User: The target is phosphoglycolate phosphatase from the Bacillus cereus group, possibly a single domain of it.

Target sequence: MPQTKYRYAATSSRKTWLDLTKCAVIGDRWTDIVAGATVHATTILVRTGAGYDALHTYRDKWAHIEPNYIAENFEDATNWVLNQL

Starting antibody Fv, numbered sequentially along each chain: VH: DVQLQESGPSLVKPSQTLSLTCSVTGDSVSSGFWSWIRKFPGNRLEYMGYVNSEGITYYNPSLKSRISITRDTSKNQYYLDLNSVTTEDTATYYCANLESGYWGQGTLVTVSA VL: DIVLTQSPATLSVTPGNSVSLSCRASQSVQHLVHWYQQKSHESPRLLIKYASTLDSGIPSRFRGRGRGTRFRLSINSVETEDFGMYFCQQDRRVPITFGGGTKLEIK

Co-folded model of the target and the binder:
Amino acid sequence: MPQTKYRYAATSSRKTWLDLTKCAVIGDRWTDIVAGATVHATTILVRTGAGYDALHTYRDKWAHIEPNYIAENFEDATNWVLNQL
Amino acid sequence: DVQLQESGPSLVKPSQTLSLTCSVTGDSVSSGFWSWIRKFPGNRLEYMGYVNSEGITYYNPSLKSRISITRDTSKNQYYLDLNSVTTEDTATYYCANLESGYWGQGTLVTVSA
Amino acid sequence: DIVLTQSPATLSVTPGNSVSLSCRASQSVQHLVHWYQQKSHESPRLLIKYASTLDSGIPSRFRGRGRGTRFRLSINSVETEDFGMYFCQQDRRVPITFGGGTKLEIK
């Protein structure tokens, strides 16, 4: 699963930084969603893998965070992200 | 072809523990999420909880002090124990895998003195 | 807890006519509403997942739509096998909750 990372480039006379608020985090773990929300990225939790536990057993661990989208699977998540662009 | 089947007593006395078994065929309880749901008289459905492939559980807060869900992967079964039952626990109990949409046929459990 | 309110409680229809069943959530559940059919003495049968996606093997006369707080299940040209109870279910927010059901019966 792709996750936009913070990067810099030193190939020019100045550094270029990625604006993480323009990025999306797609993950099945609640810790992925919290990390994305902390930097104000768009967050998508997928229900496959650990996602069901994140939404149920572990919901209290991240109760203050609402993902922007809850996807059935990775394909649904990527389609949703593309439709937001 | 996934099938789930509930089994256990149909009559339980107040203050006792209601114990049910779900037997699963066509899929393994060692993977996925295995739930219990009950339907009260009057058609109200209540989600009770699940157990996952690692034995991690989720319980509806309304039942948390009374409910236990366990599994036995060698028998491909999972179980419901509901402690300290009252007549308000009279319901049809279903085992289900909600991700796949497969449910058992349900078993009516009456709690009565 | 999210309350799902289904209306009408009972819907009488002559086979061949079309119907629409409503499910309203007390707060937004986005698209995370699923629909089940339950006939007498049978287990619930998943019809629609994620508001609008037909489950495998479900006839195309069933259609789901909605987002947020308002959802509908439509049945075009009701067949005799369609009579029974219909429930909506949400799993956007814990705990999972179900609607009170709509009984579809022959007129």

All structures and binding outcomes here are predictions, with no measured affinities behind them.

What does light R93->L do in the first candidate?

Expert: It is predicted to destabilize the complex. Light R93, in CDR-L3, forms a salt bridge with target E66, while leucine finds no lasting partner. Removing the positive charge beside that carboxylate probably explains the loss. The starting design remains the baseline.

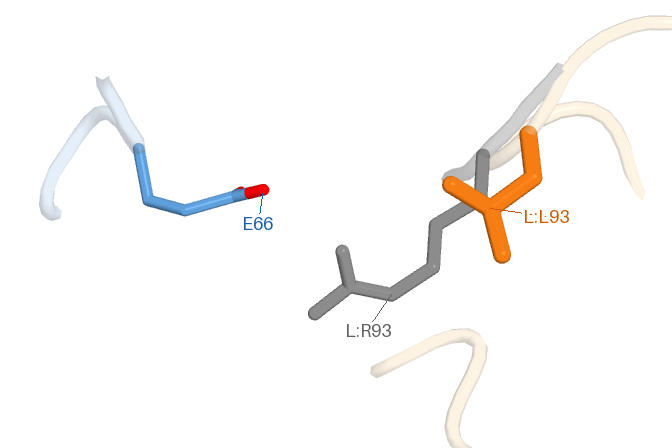
Light R93->L beside target E66, with the old side chain gray, the new one orange and the target blue. Dashes in these pictures mark polar contacts in a single prediction; the text counts only contacts that most of the models share.

User: What about its neighbor, light R92->Y?

Expert: Computed binding goes up. The arginine pairs with target E66 and rests against target I70. Tyrosine trades the salt bridge for a hydrogen bond to E66 and lies against both residues, while light Q30 gains a hydrogen bond to the backbone of target P67. A ring with a polar tip seems to suit this partly charged, partly greasy patch. This candidate becomes the baseline.

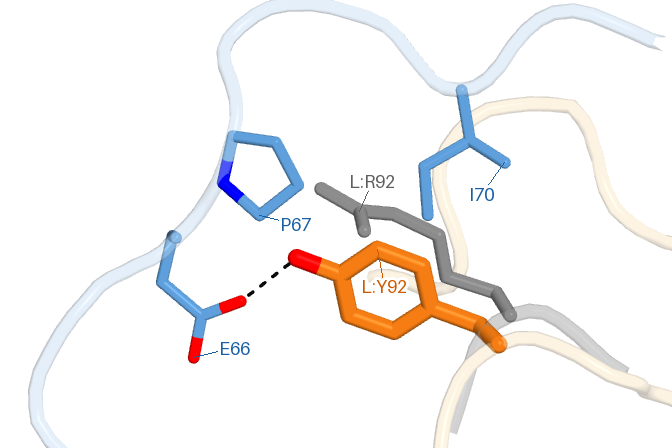
Light R92->Y with target E66, P67 and I70.

User: How does heavy Y58->P fare together with light L32->Y?

Expert: The pair is strongly disfavored by the calculation. In CDR-L1, light Y32 extends the leucine's contact with target I70 to R47 and E72 and adds backbone hydrogen bonds. In CDR-H2, however, proline keeps the contact with target T57 but loses H56. Heavy Y50 also loses its hydrogen bond to target D53, and heavy E99 leaves target Y52. Proline may distort the loop, or the larger light-chain residue may shift the docking. Neither is kept.

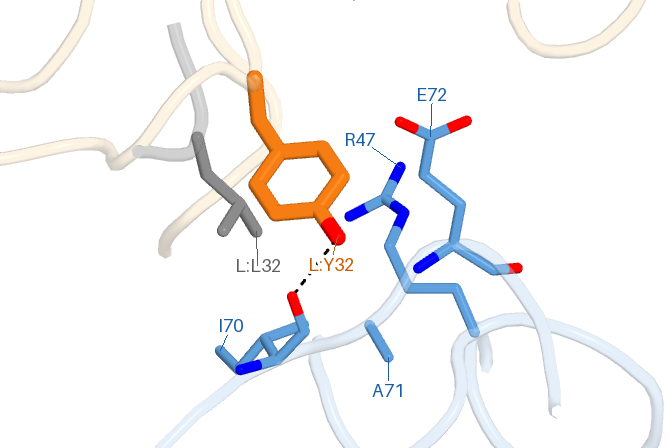
Light L32->Y with target R47, I70, A71 and E72.

User: And light Q30->L with light D91->L?

Expert: This is a large predicted loss, with no reliable docking to inspect. In the baseline, light Q30 hydrogen bonds to the backbone of target P67 and I70, and light D91 forms a salt bridge with target R47 and a hydrogen bond with H56. Leucine side chains can do none of this, though either substitution could be responsible. The baseline stands.

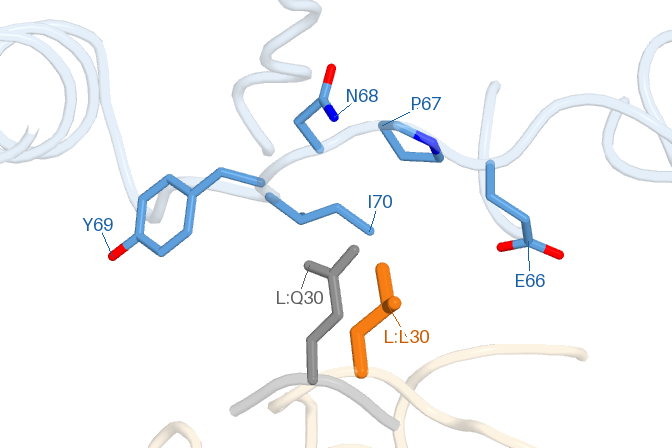
Light Q30->L with target E66, P67, N68, Y69 and I70.

User: What happens with heavy E99->Q plus light Y50->D?

Expert: They are predicted to stabilize the complex, and both carry forward. Heavy Q99, in CDR-H3, stays against target Y52 and adds a hydrogen bond to the backbone of target R47, which an amide can donate and a carboxylate cannot. In CDR-L2, light Y50 touches target R47 and E72 and hydrogen bonds to R47. Aspartate instead makes a salt bridge with R47, as light D91 gives up its own. Either substitution, or both, may supply the gain.

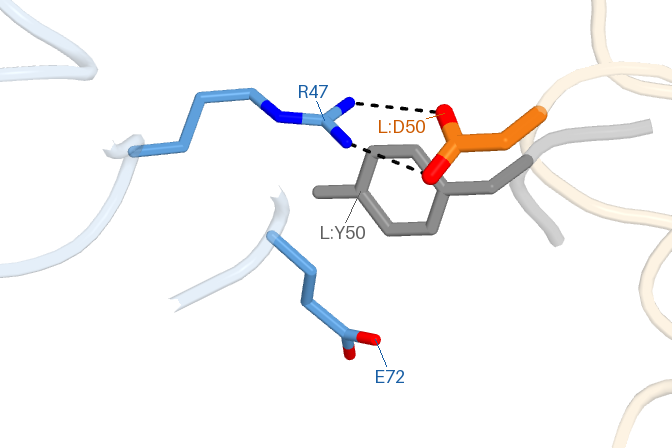
Light Y50->D with target R47 and E72.

User: Next is heavy T57->S with light Y92->A. What is the result?

Expert: Computed binding goes down, so the baseline holds. Heavy T57 only grazes target T57, and serine has no persistent contact. Light A92 gives up the tyrosine's hydrogen bond to target E66 and its packing against E66 and I70, merely brushing target L55. The missing ring is the likelier cause, although the serine is not tested separately.

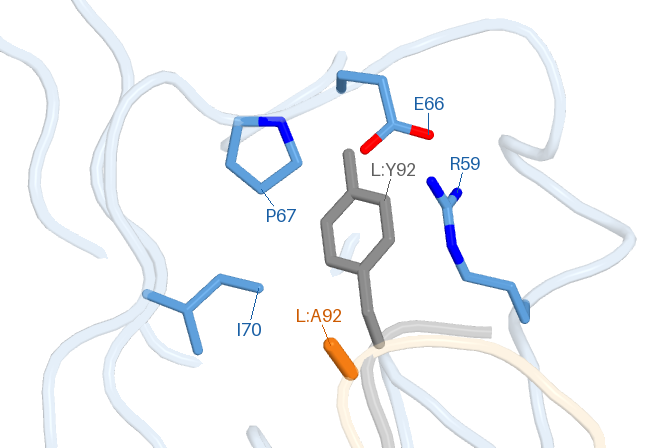
Light Y92->A with target R59, E66, P67 and I70.

User: And heavy T57->V alone?

Expert: Computed binding is essentially unchanged. Valine has nearly the shape of threonine and skims target T57 just as lightly, so the hydroxyl appears to matter little at this edge of the interface. The baseline keeps threonine.

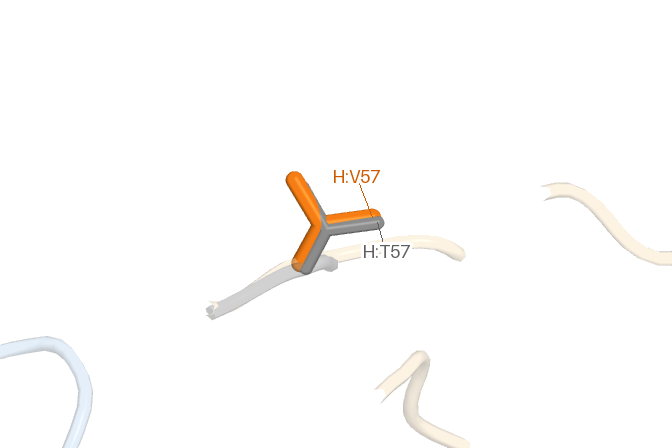
Heavy T57->V, with no target residue near enough to be drawn.

User: What about heavy Y50->F combined with light D50->R?

Expert: The calculation rates it about level with the baseline, which stays. Heavy Y50, in CDR-H2, lies against target Y52 and H56 and hydrogen bonds to D53 and T57. Phenylalanine lacks those bonds and touches H56 and T57. Light R50 switches the salt bridge from target R47 to E72, while light K49 loses its own to E72. Both substitutions may be tolerated, or their effects may cancel.

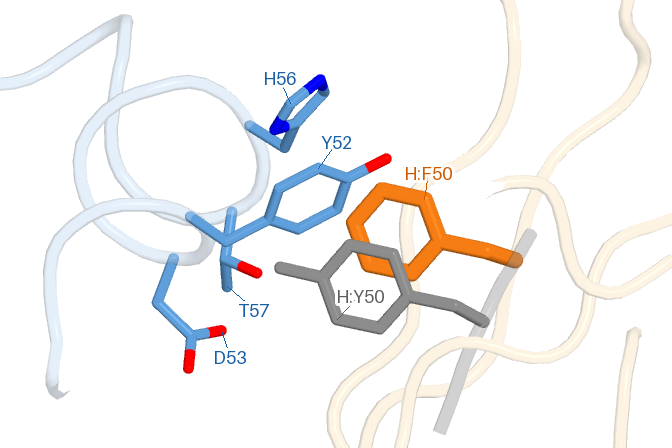
Heavy Y50->F with target Y52, D53, H56 and T57.

User: How does heavy Y50->M compare?

Expert: It is a predicted gain and becomes the baseline. Methionine keeps only the contact with target H56, dropping the tyrosine's hydrogen bonds. Nearby, heavy N52 settles against target D53 and heavy I56 against target T57, while heavy Y58 draws away from the target. The methionine's own contacts do not explain the result, but a slimmer, flexible side chain may let its neighbors fit the target helix better.

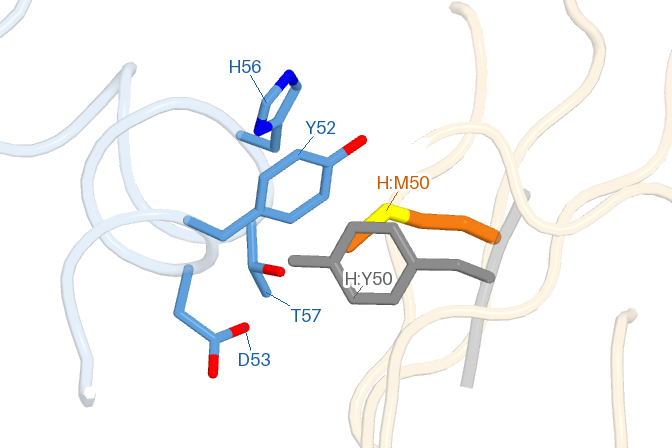
Heavy Y50->M with target Y52, D53, H56 and T57.

User: What do heavy F33->L and light V94->T do?

Expert: The calculation favors them, and both join the baseline. In CDR-H1, leucine keeps the phenylalanine's contacts with target Y52 and D53 and also reaches H56. Light T94 sits against target H56 and R59 as valine does, bringing a hydroxyl to polar surroundings. Heavy N52 gains a hydrogen bond to target Y58, and the backbone of heavy Q99 gains one to target Y52. The helix seems better seated, though the credit cannot be divided.

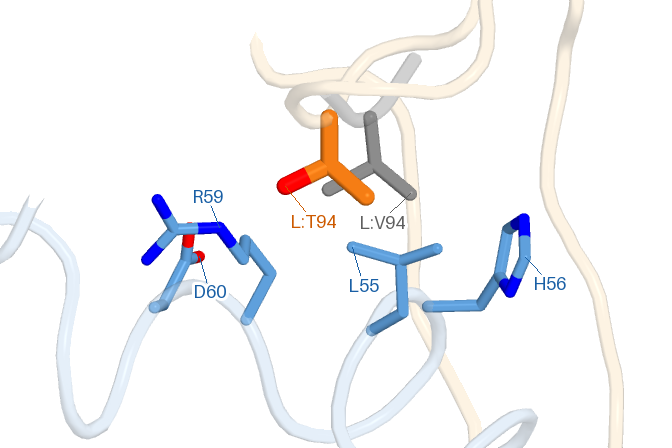
Light V94->T with target L55, H56, R59 and D60.

User: And heavy L33->F with light T94->L?

Expert: That combination is predicted to destabilize the complex and is dropped. The restored phenylalanine touches target Y52 and H56 but loses D53, and light L94 keeps H56 but loses R59. Heavy M50 slides from target H56 to T57, and the backbone bond from heavy Q99 to target Y52 disappears. Extra bulk at one or both positions may push the helix out of place.

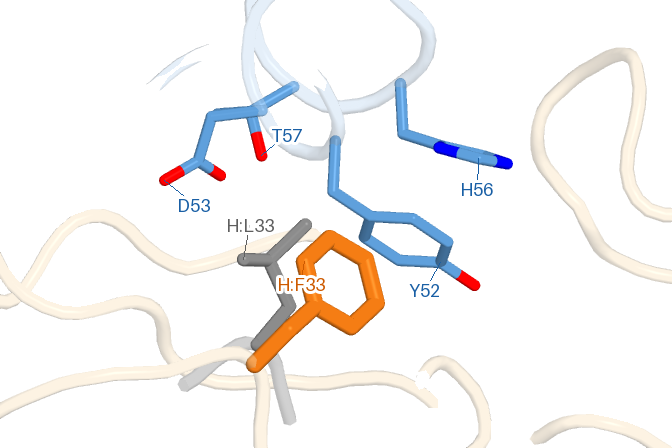
Heavy L33->F with target Y52, D53, H56 and T57.

User: What is the outcome for light H31->M with light R93->E?

Expert: Computed binding falls sharply, and the predicted docking is too uncertain to read. In the baseline, light H31 rests against target Y69 and hydrogen bonds to the backbone of I70. Light R93, despite lying near the positive target R59, bonds to the backbone of target A63 and pairs with E66. Glutamate would face E66 with a like charge, and methionine lacks histidine's polar ring. Either could contribute, and neither is kept.

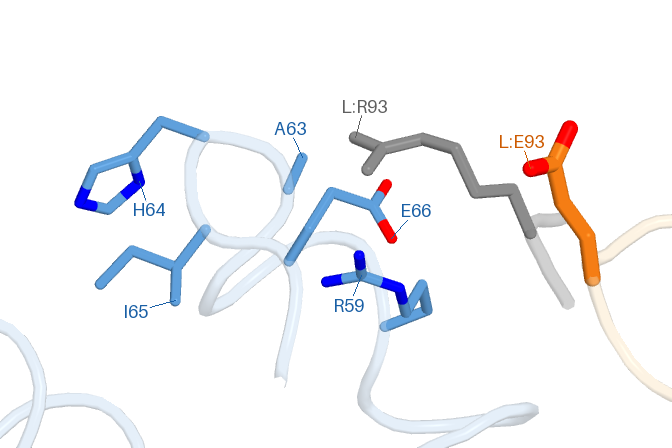
Light R93->E with target R59, A63, H64, I65 and E66.

User: How about light Y92->L?

Expert: It is disfavored by the calculation. Leucine only brushes target L55, R59, E66 and I70, without the tyrosine's close packing or hydrogen bond to E66. Light Q30 and D91 also lose packing against target Y69 and H56, respectively. A hydrophobic side chain alone seems insufficient here, and tyrosine stays.

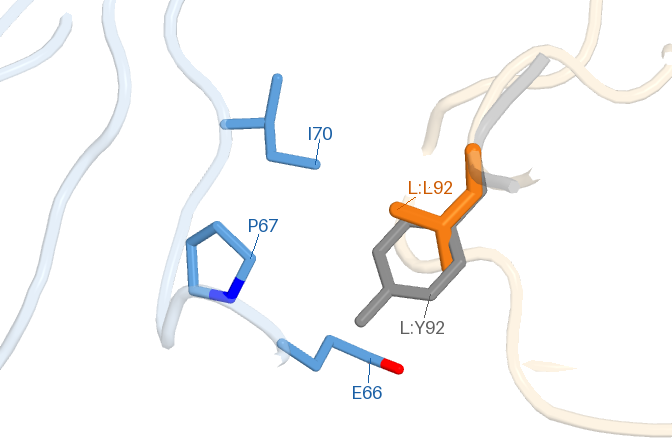
Light Y92->L with target E66, P67 and I70.

User: What does light D50->Q do?

Expert: It gives a predicted loss. Glutamine leans against target E72 and gives up the salt bridge to R47. Light D91 picks up that bridge, apparently without making up the difference. Since arginine pairs with E72 in a candidate that holds level, this position may benefit from an ion pair with either target residue. The baseline keeps aspartate.

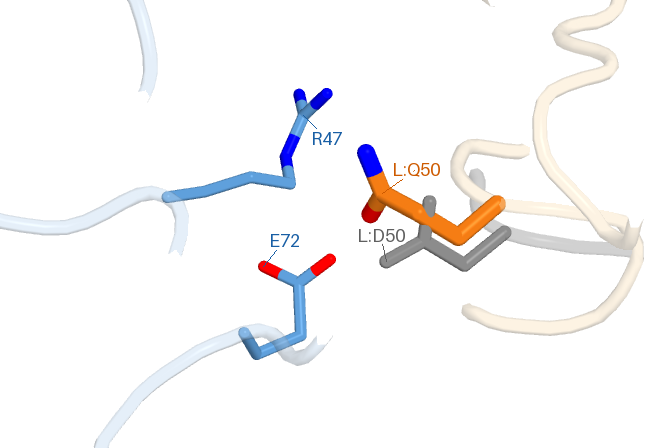
Light D50->Q with target R47 and E72.

User: And light R93->D by itself?

Expert: It is predicted to destabilize the complex severely, and no trustworthy binding geometry emerges. Aspartate cannot replace the arginine's bond to the backbone of target A63, and it would probably repel E66. Neutral leucine gives a milder predicted loss on the starting design, which fits repulsion adding to the cost of a missing salt bridge. Arginine stays.

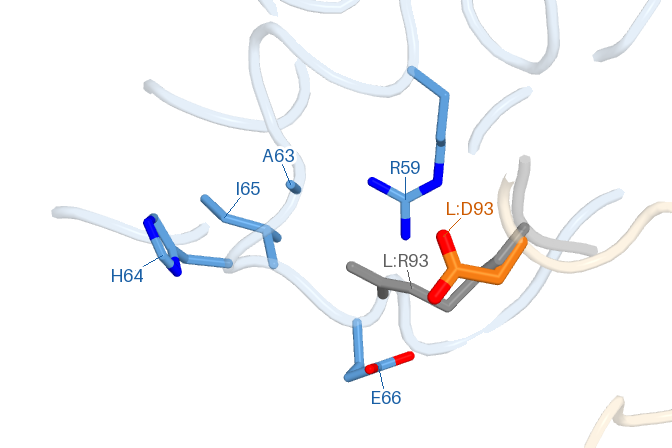
Light R93->D laid onto the baseline pose, with target R59, A63, H64, I65 and E66.

User: What about heavy N52->K with heavy Y58->H?

Expert: Computed binding drops steeply, leaving the baseline in place. Heavy N52 nestles against target D53 and T57 and hydrogen bonds to target D53 and Y58. Lysine makes a salt bridge to D53 but loses the bond to target Y58. Heavy H58 rests against target T57, which the tyrosine only skims. Meanwhile, heavy L33 loses target D53 and heavy I56 loses target T57. The long lysine may disturb a snug site, but histidine could share the blame.

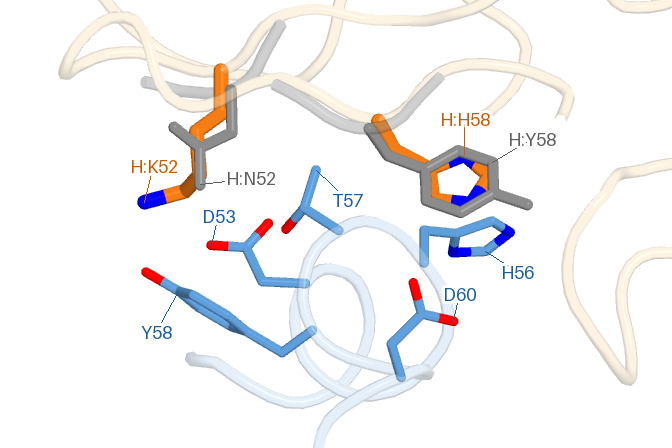
Heavy N52->K and heavy Y58->H with target D53, H56, T57, Y58 and D60.

User: And heavy N52->V alone?

Expert: The calculation strongly disfavors it. Valine is similar in size but cannot make the amide's hydrogen bonds, and it hardly reaches target D53 and T57. Heavy L33 loses target D53 and H56, and heavy Q99 loses its backbone bond to target Y52. The asparagine, which is retained, appears to hold this part of the interface together.

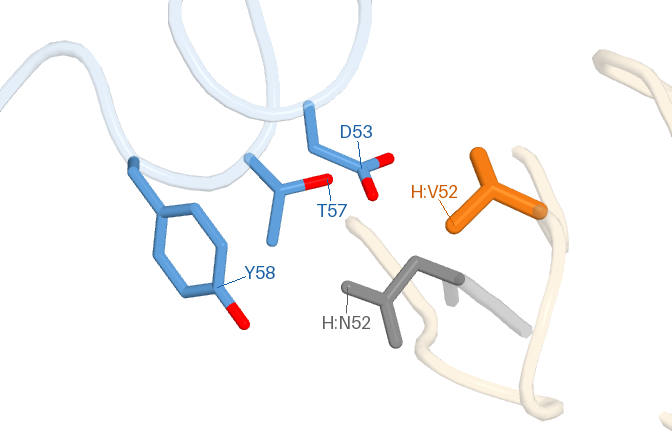
Heavy N52->V with target D53, T57 and Y58.

User: What happens with light Q30->S and light R93->E?

Expert: The result is a large predicted loss, without a dependable model of the complex. Baseline light Q30 hydrogen bonds to the backbone of target P67, N68 and I70 and lies against Y69, and serine may be too short to do so. However, glutamate again puts an acid near target E66, which could be enough by itself. Neither is adopted.

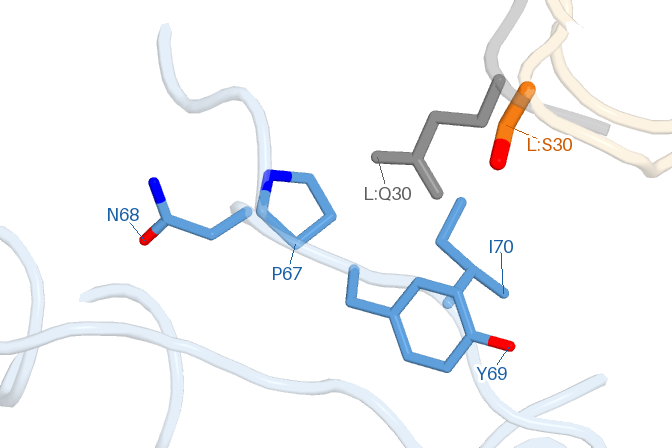
Light Q30->S with target P67, N68, Y69 and I70.

User: Which design comes out best overall?

Expert: It is the one carrying heavy F33->L, Y50->M and E99->Q with light Y50->D, R92->Y and V94->T. Its computed binding is far above that of the starting design, and its interface is predicted with confidence.

Final sequence: VH: DVQLQESGPSLVKPSQTLSLTCSVTGDSVSSGLWSWIRKFPGNRLEYMGMVNSEGITYYNPSLKSRISITRDTSKNQYYLDLNSVTTEDTATYYCANLQSGYWGQGTLVTVSA VL: DIVLTQSPATLSVTPGNSVSLSCRASQSVQHLVHWYQQKSHESPRLLIKDASTLDSGIPSRFRGRGRGTRFRLSINSVETEDFGMYFCQQDYRTPITFGGGTKLEIK

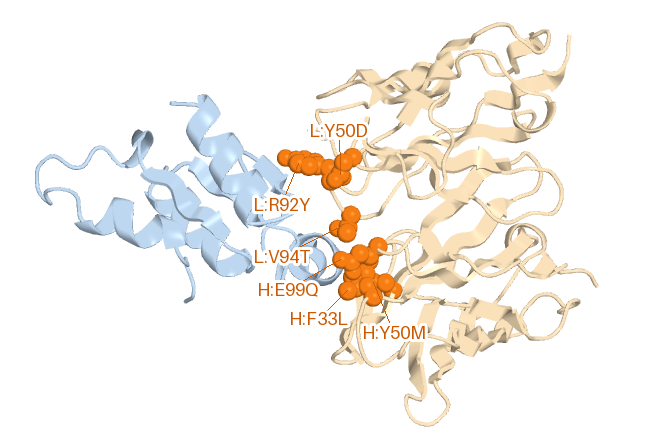
The final complex, with the target pale blue, the binder pale orange and side chains that differ from the start as orange spheres.

User: What does this target want from a binder?

Expert: Along the target helix from Y52 to R59, the predictions favor a hydrogen-bonding asparagine at heavy 52 and a flexible methionine at heavy 50. Heavy L33, heavy Q99 and light T94 also suit this surface, though each is supported only by paired substitutions. Heavy 57 is peripheral and accepts valine.

Around target E66 and I70, they favor tyrosine at light 92, for packing plus a hydrogen bond, and a positive arginine at light 93. Light Q30 and H31 bond to the target backbone nearby, and light D91 to target H56, but their individual worth is untested. Near target R47, they favor aspartate over glutamine at light 50.

They argue against acids at light 93, leucine at light 92 or 93, and valine at heavy 52. Less certainly, they also disfavor added bulk at heavy 33 and light 94, and a new salt bridge from heavy 52 that comes at the expense of the surrounding fit.